# Nanobody edits against a CBS domain-containing protein

The starting design is a 125-residue nanobody that sits against a CBS domain-containing protein, with CDR3 along a strand and its framework against a helix. All structures and outcomes here are computed predictions, with no experimental measurements behind them.

Target: MSTTLERPSTDLTVGELMQPPGLQISDDATADTAMDVLLSSGTGHLLVRDEDGRCAGLLTRLHLAPFQARSWYTEHTRVRDIRHDRGPFATASMPVALAATAMRSRGLDAWPVIDHDGHAIGLLTA

Starting nanobody: QVQLQESGGGLVQPGGSLRLSCAASGFTVSDYWMSWVRQAPGEGREWVSYIAGDGGTTYYADSVKGRFTIARDNVKNTLYLLMDSLKSDDTAVYYCARIGSPNGNKILIISEVVWGQGTQVTVSS

The two are predicted to dock like this:
């Protein structure tokens, strides 16, 4: 996109820049299912949803690397038992500059955005 | 029994067009997110496109944007991939997949993925 802005806003919030949350995976799903979702959706990460509907974390290809080959293990390991990024998460009102700093310091390529109830409402990507 | 069966593959010259079909049985296509994935010889699987269940929003890999169109026909319970301006790099076995929760709601909660058998597309001059 080519734009000619005299002064970009420095007060942009995460809510103004975030992407929709996209695909979410149940924390009760198996490692096999998580791998299949990555393969069938082209995403490098999945938002994890617990049984109460709250964001429980972000699962990435790196977290799933040990589960690439199908086995009894991958059929019986649940997402909630796989090491993944479990928070804290961004909020929509957070300034983008603050979020970018936090993502850099934690080495995050993507960061879930939650509402006051803990439900994922978006995803901020680097 | 839930099943997905692809058809419509074949041999086509570069610049040509094909329409792939994925007939679904045992569930309603519009209740789920549906996907096309391809696998070239000797390569891993590569995601091509998906269409959201409710609402029908479509998403495409950069390599196919502007050339491929994902669509569904809820009367025939069938997913399509309309492929235009085909290139040799598009040669692959194409699979359809059902991505999604058994609930099929607007917020997709994924508990399983169901794969089809695949159909071969060959683009050769």
């Amino acid at each position: 996109m080519s734009t000619t802005l005299e002064r970009p806003s420095t007060d942009l919030t995460v809510g103004e820049l975030m992407q929709p949350p996209g695909l979410q995976i149940s924390d009760d799903a198996t490692a096999d299912t998580a791998m299949d979702v990555l393969l069938s959706s082209g995403t490098g990460h999945l938002l994890v949803r617990d049984e109460d509907g709250r964001c429980a974390g972000l699962l990435t290809r790196l977290h799933l690397a040990p589960f690439q080959a199908r086995s009894w293990y991958t059929e019986h390991t649940r997402v909630r038992d796989i090491r993944h990024d479990r928070g804290p998460f961004a909020t929509a009102s957070m300034p983008v500059a603050l979020a970018a700093t936090a993502m850099r310091s934690r080495g995050l390529d993507a960061w879930p955005v939650i509402d006051h109830d803990g439900h994922a409402i978006g995803l901020l990507t680097a | 029994q839930v099943q997905l069966q692809e058809s419509g593959g074949g041999l086509v010259q570069p610049g040509g067009s094909l329409r792939l079909s994925c007939a679904a049985s045992g569930f309603t296509v519009s209740d789920y997110w549906m996907s096309w994935v391809r696998q070239a010889p000797g390569e891993g699987r590569e995601w091509v496109s998906y269409i959201a269940g409710d609402g029908g929003t479509t998403y495409y890999a950069d390599s196919v944007k502007g050339r491929f169109t994902i669509a569904r026909d809820n009367v025939k319970n069938t997913l399509y991939l309309l492929m235009d301006s085909l290139k040799s790099d598009d040669t692959a076995v194409y699979y359809c997949a059902r991505i999604g929760s058994p609930n099929g709601n607007k917020i997709l909660i994924i508990s399983e993925v169901v794969w089809g058998q695949g159909t071969q597309v060959t683009v050769s001059s």

Numbering is sequential along each chain, not an antibody scheme; residues are the nanobody's unless marked as the target's.

In CDR3, L108 and I110 form backbone hydrogen bonds with the target strand at Q24 and S26, while V113 rests on target helix residues D36 and V37. S35 in CDR1 and framework W47 hydrogen-bond to the backbone of target S40, and framework W115 bonds to target D36.

## S35→M and V113→T

How do a longer CDR1 side chain and a more polar CDR3 one fare?

Result: The candidate scores far below the baseline, with no reliable pose. Methionine lacks the hydroxyl that bonds to target S40, and threonine may suit target V37 less well; either could matter.

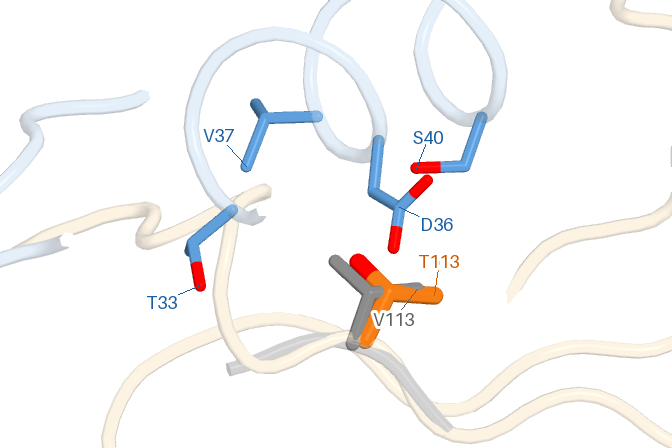
V113→T overlaid on the earlier pose near target D36 and V37, with the old side chain gray, the new orange and target residues blue. Throughout, dashed lines are the polar contacts of just the one model drawn; the text counts only contacts that most of the models share.

## I110→R

What happens when arginine replaces this CDR3 isoleucine?

Result: It outperforms the baseline in silico and is carried forward. I110 lay against target L23, Q24, I25 and V37, whereas R110 meets only target S26. I109 takes over the strand pairing and I107 gains a backbone bond to target Q24, suggesting that the loop slides by one residue.

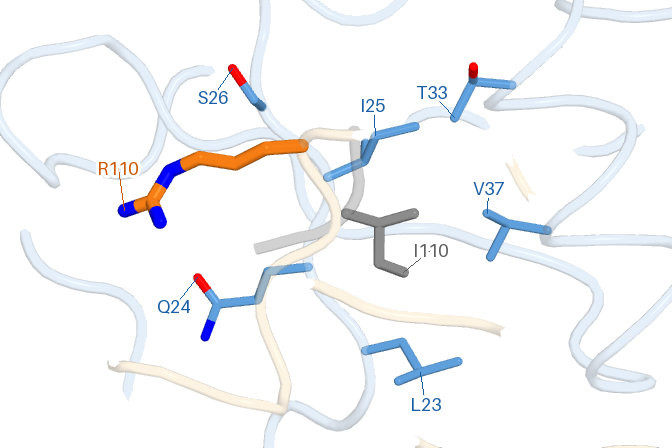
I110→R beside target L23 to S26 and V37.

## K106→Y

Does an aromatic ring here in CDR3 matter?

Result: The candidate scores about level with the baseline, which stays. Lysine has no steady contact and tyrosine only grazes target G22, while I99 and L108 lose packing on target V37 and Q24, respectively.

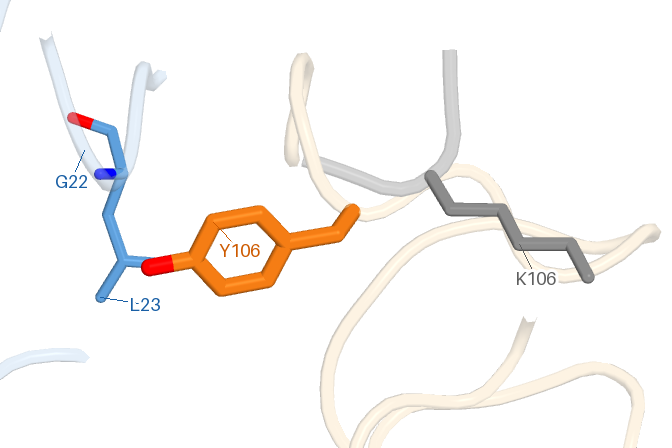
K106→Y near target G22 and L23.

## N105→Q and V113→I

What does lengthening two CDR3 side chains do?

Result: The pair underperforms badly in silico and cannot be placed confidently. N105 only brushes target R49, whereas V113 sits against the helix, so crowding there is plausible but unproven.

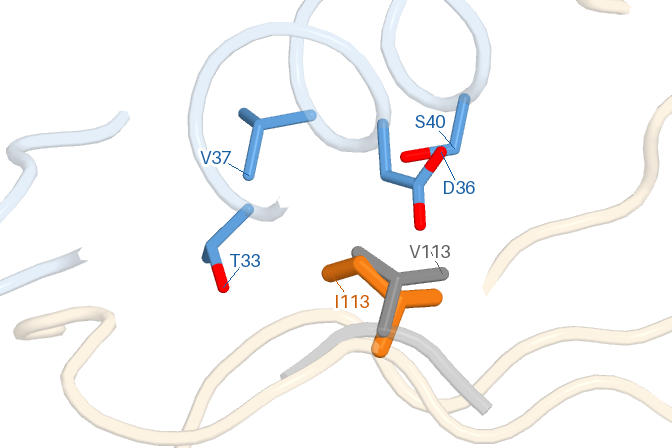
V113→I near target D36, V37 and S40.

## Y50→D, S111→H and V113→N

How do these polar replacements in CDR2 and CDR3 compare?

Result: They score far below the baseline, leaving the pose uncertain. Y50 packed against target S41 and V113 against the helix, roles that aspartate and asparagine may fill poorly. S111 made little contact.

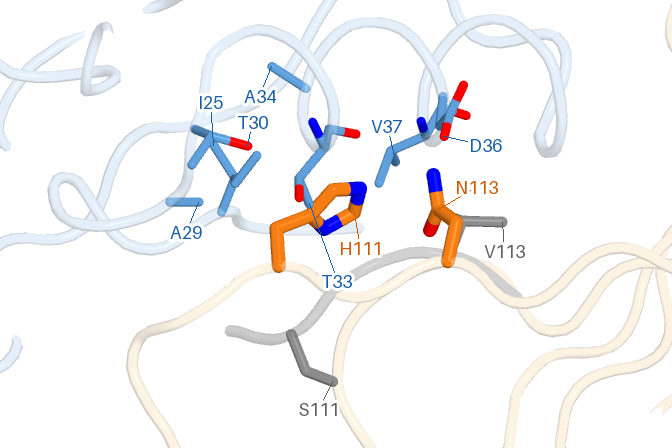
V113→N and S111→H overlaid on the earlier pose near target T33, D36 and V37.

## I109→A and V113→I

What if one hydrophobic side chain shrinks while another grows?

Result: This candidate falls far below the baseline, without a dependable pose. Alanine probably cannot cover target L23, I25 and V37 as I109 does, though the second edit may contribute.

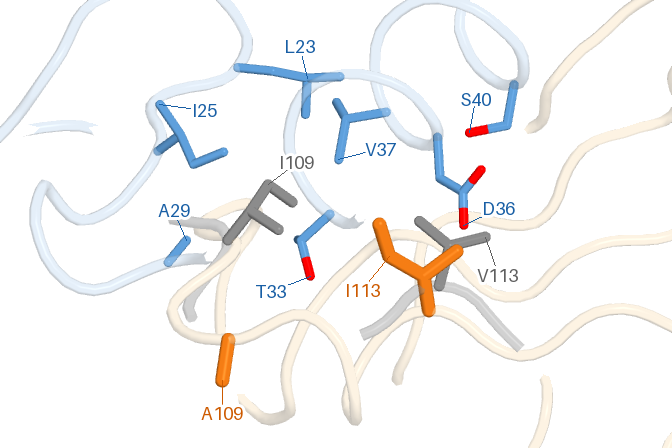
I109→A and V113→I overlaid on the earlier pose near target L23, I25, D36 and V37.

## I109→P

How does proline alone fare here?

Result: It underperforms heavily in silico, and no trustworthy pose emerges. I109 pairs its backbone with target Q24 and S26. Proline lacks an amide hydrogen, so it probably disrupts pairing in this loop arrangement.

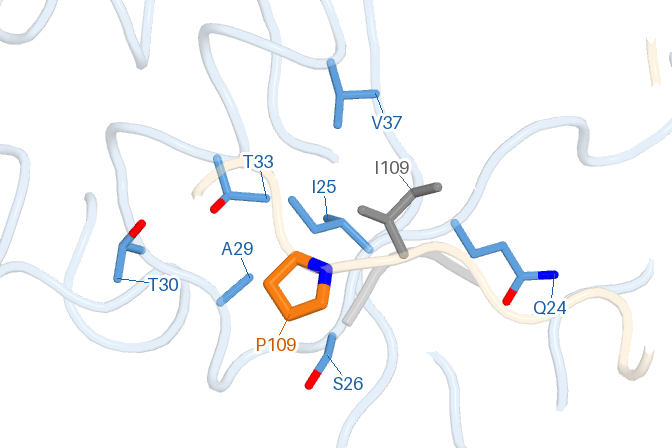
I109→P overlaid on the earlier pose near target Q24, I25 and S26.

## N105→D, I107→N and V113→R

What follows from making CDR3 more polar and charged?

Result: The candidate scores far below the baseline and has no settled placement. Arginine may be too bulky for V113's place on the helix, but the edits near target R49 and Q24 cannot be excluded.

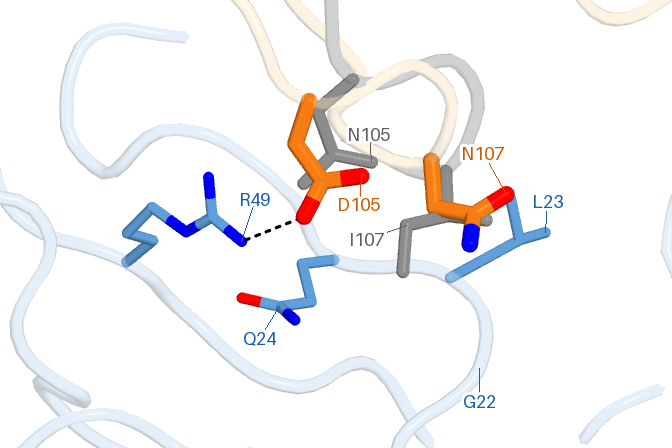
I107→N and N105→D near target L23, Q24 and R49.

## W33→Y, Y50→Q and S111→Y

Does redistributing aromatic rings across the CDRs help?

Result: These edits underperform by a wide margin in silico. They alter residues meeting target L23, S41 and, faintly, T33, but without a reliable pose the cause is unclear.

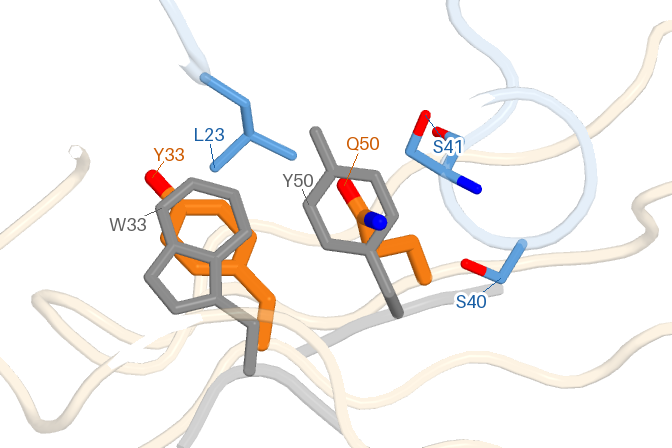
Y50→Q and W33→Y near target L23, S40 and S41.

## W33→N, K106→Y and I109→P

What happens when two earlier edits join a smaller CDR1 residue?

Result: The combination scores above the baseline and replaces it. Y106 now lies across target Q24, I25, S26 and R49. P109 leaves the strand pairing to rest on target S26 and D28, and N33 only skims target L23. N105 gains packing on target G22 and L23, and framework R45 on target L39, while some packing on target S40 disappears.

Neither CDR3 edit helped alone, so the gain seems to depend on a joint rearrangement of the loop.

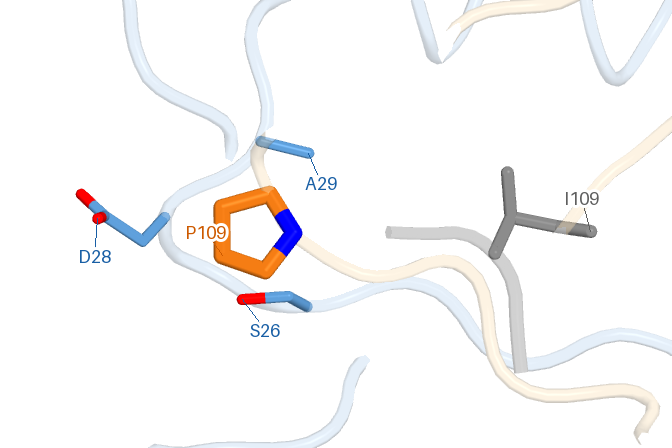
I109→P near target S26, D28 and A29, with the old binder overlaid on the new pose.

## L108→F, P109→I and V113→T

How does restoring isoleucine fare alongside two other CDR3 edits?

Result: The candidate scores far below the baseline. I109 makes only glancing contact where proline packed against target S26 and D28. T113 hydrogen-bonds to target D36, but both it and I99 lose packing on target V37, apparently a poor exchange.

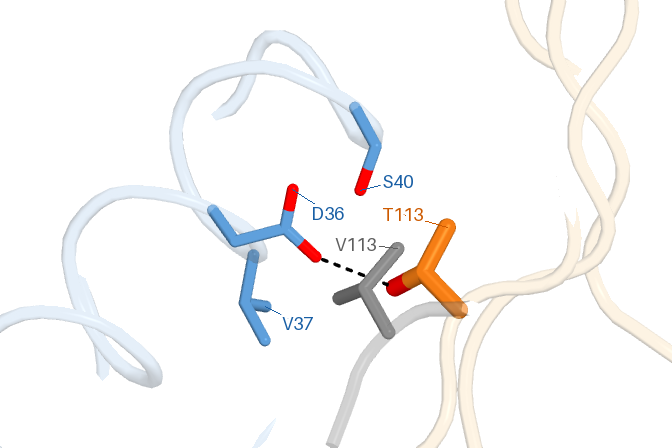
V113→T beside target D36, V37 and S40.

## L108→Y and E112→R

What do a tyrosine and a charge reversal in CDR3 bring?

Result: Together they outperform the baseline in silico, and both are kept. R112 hydrogen-bonds to target T33, which glutamate scarcely reached, while Y108 stays peripheral. The new bond is a plausible cause, although neither edit is tested alone.

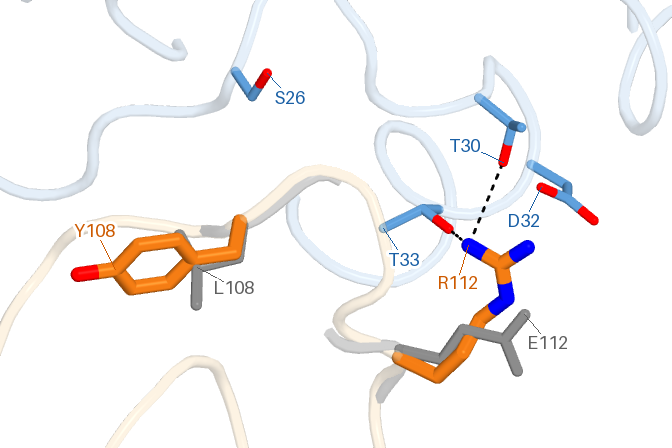
E112→R and L108→Y near target S26, D32 and T33.

## S111→T

Does an extra methyl group matter here?

Result: The candidate roughly ties with the baseline, so serine stays. Both side chains merely brush target T33, consistent with a position at the interface's edge.

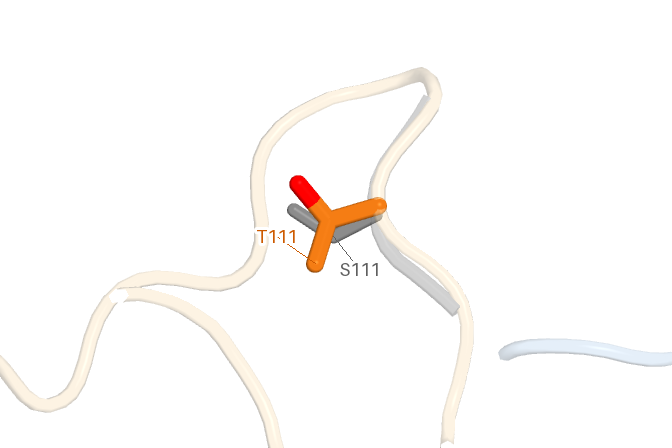
S111→T, with no target residue close enough to draw.

## Y50→S, Y106→S and Y108→F

What comes of replacing three tyrosines?

Result: The candidate greatly underperforms in silico. S106 hydrogen-bonds to target R49 but gives up the ring's strand packing, and S50 hardly reaches target S41. F108 remains peripheral, so the serines seem the likelier causes.

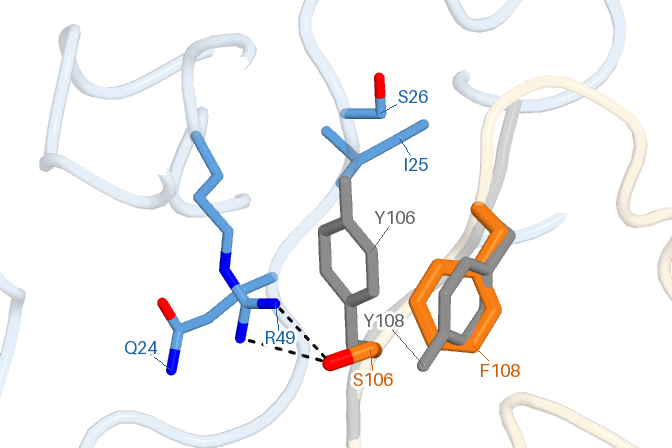
Y106→S and Y108→F near target Q24 to S26 and R49.

## S35→T

How does threonine compare with serine in CDR1?

Result: It scores far below the baseline, with no credible pose. Threonine retains a hydroxyl, but its methyl may obstruct the hydrogen bond to the backbone of target S40.

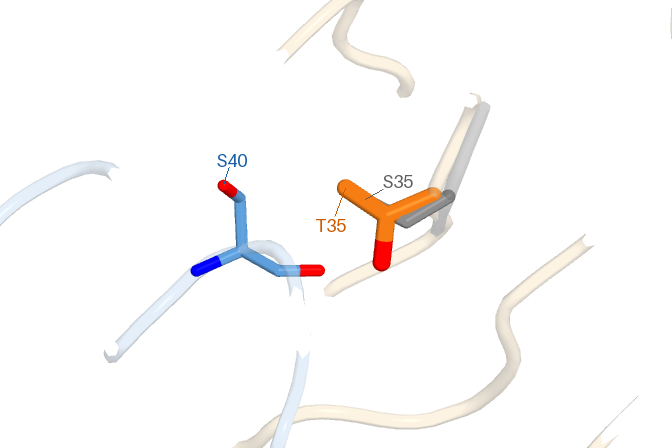
S35→T overlaid on the earlier pose beside target S40.

## Y106→D

What if an acid replaces this ring?

Result: The edit underperforms sharply in silico. D106 forms a salt bridge with target R49 but loses target Q24, I25 and S26, while R45 and W115 come off target L39. Broad packing appears more valuable here than charge pairing.

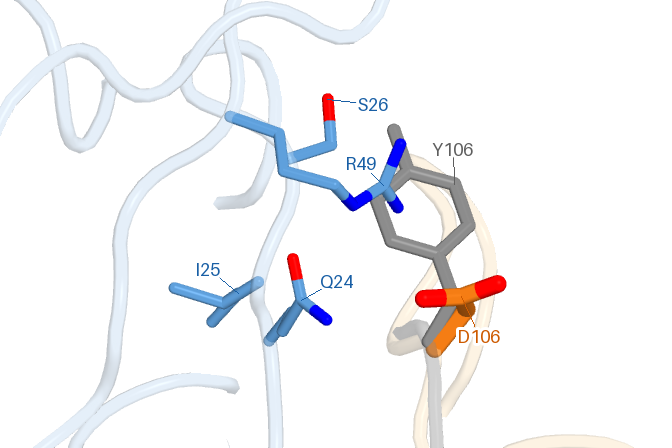
Y106→D beside target Q24 to S26 and R49.

## N33→S, I99→F and V113→I

How do a smaller CDR1 residue and two larger CDR3 residues fare?

Result: They score below the baseline. The edited positions keep their partners, but framework packing shifts from target L39 toward S40. Added bulk may be responsible, though the contacts do not settle it.

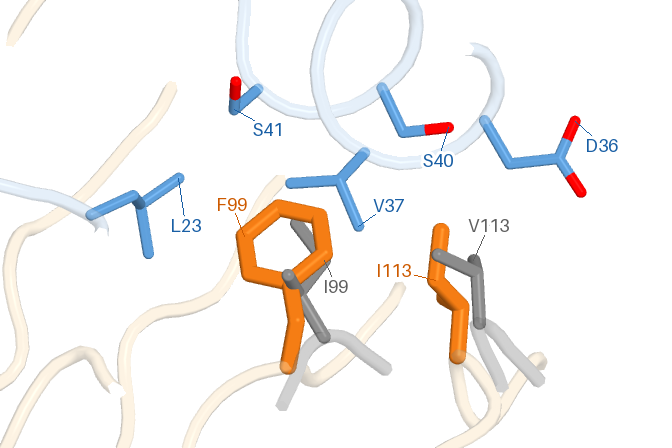
I99→F and V113→I near target D36, V37, S40 and S41.

## I107→Q

What does a polar side chain do at this CDR3 position?

Result: It scores far below the baseline and leaves the placement unresolved. In the baseline, I107 pairs with target Q24 and S26 and packs against target I25 and V37, a hydrophobic patch that probably suits glutamine poorly.

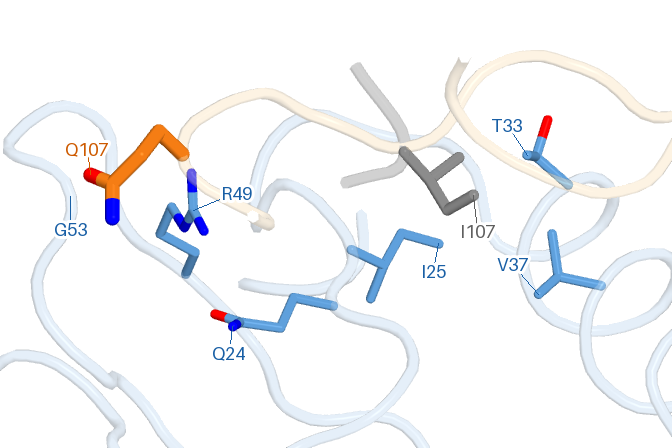
I107→Q overlaid on the earlier pose near target Q24, I25 and V37.

## The final design and what the target wants

The best design carries W33→N, K106→Y, L108→Y, I109→P, I110→R and E112→R, and scores far above the start with a confidently predicted interface.

Final nanobody: QVQLQESGGGLVQPGGSLRLSCAASGFTVSDYNMSWVRQAPGEGREWVSYIAGDGGTTYYADSVKGRFTIARDNVKNTLYLLMDSLKSDDTAVYYCARIGSPNGNYIYPRSRVVWGQGTQVTVSS

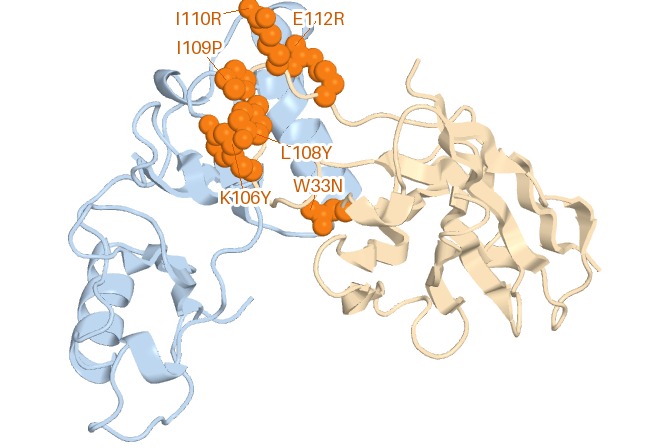
The final complex, with the target pale blue, the binder pale orange and side chains that differ from the start as orange spheres.

Along the target strand, the predictions favor backbone pairing through N105 and I107, a broad aromatic ring at 106 and a hydrophobic side chain at 107. Proline at 109 is favored only with its accompanying edits.

At the helix, they favor a small serine at 35, valine at 113 and possibly a long hydrogen-bond donor at 112, supported by R45, W47, Y50, I99 and W115. Every candidate replacing V113 underperforms, although none changes it alone. Position 111 accepts serine or threonine.

The predictions argue against enlarging position 35, making 107 polar, or trading broad packing for an isolated hydrogen bond or salt bridge.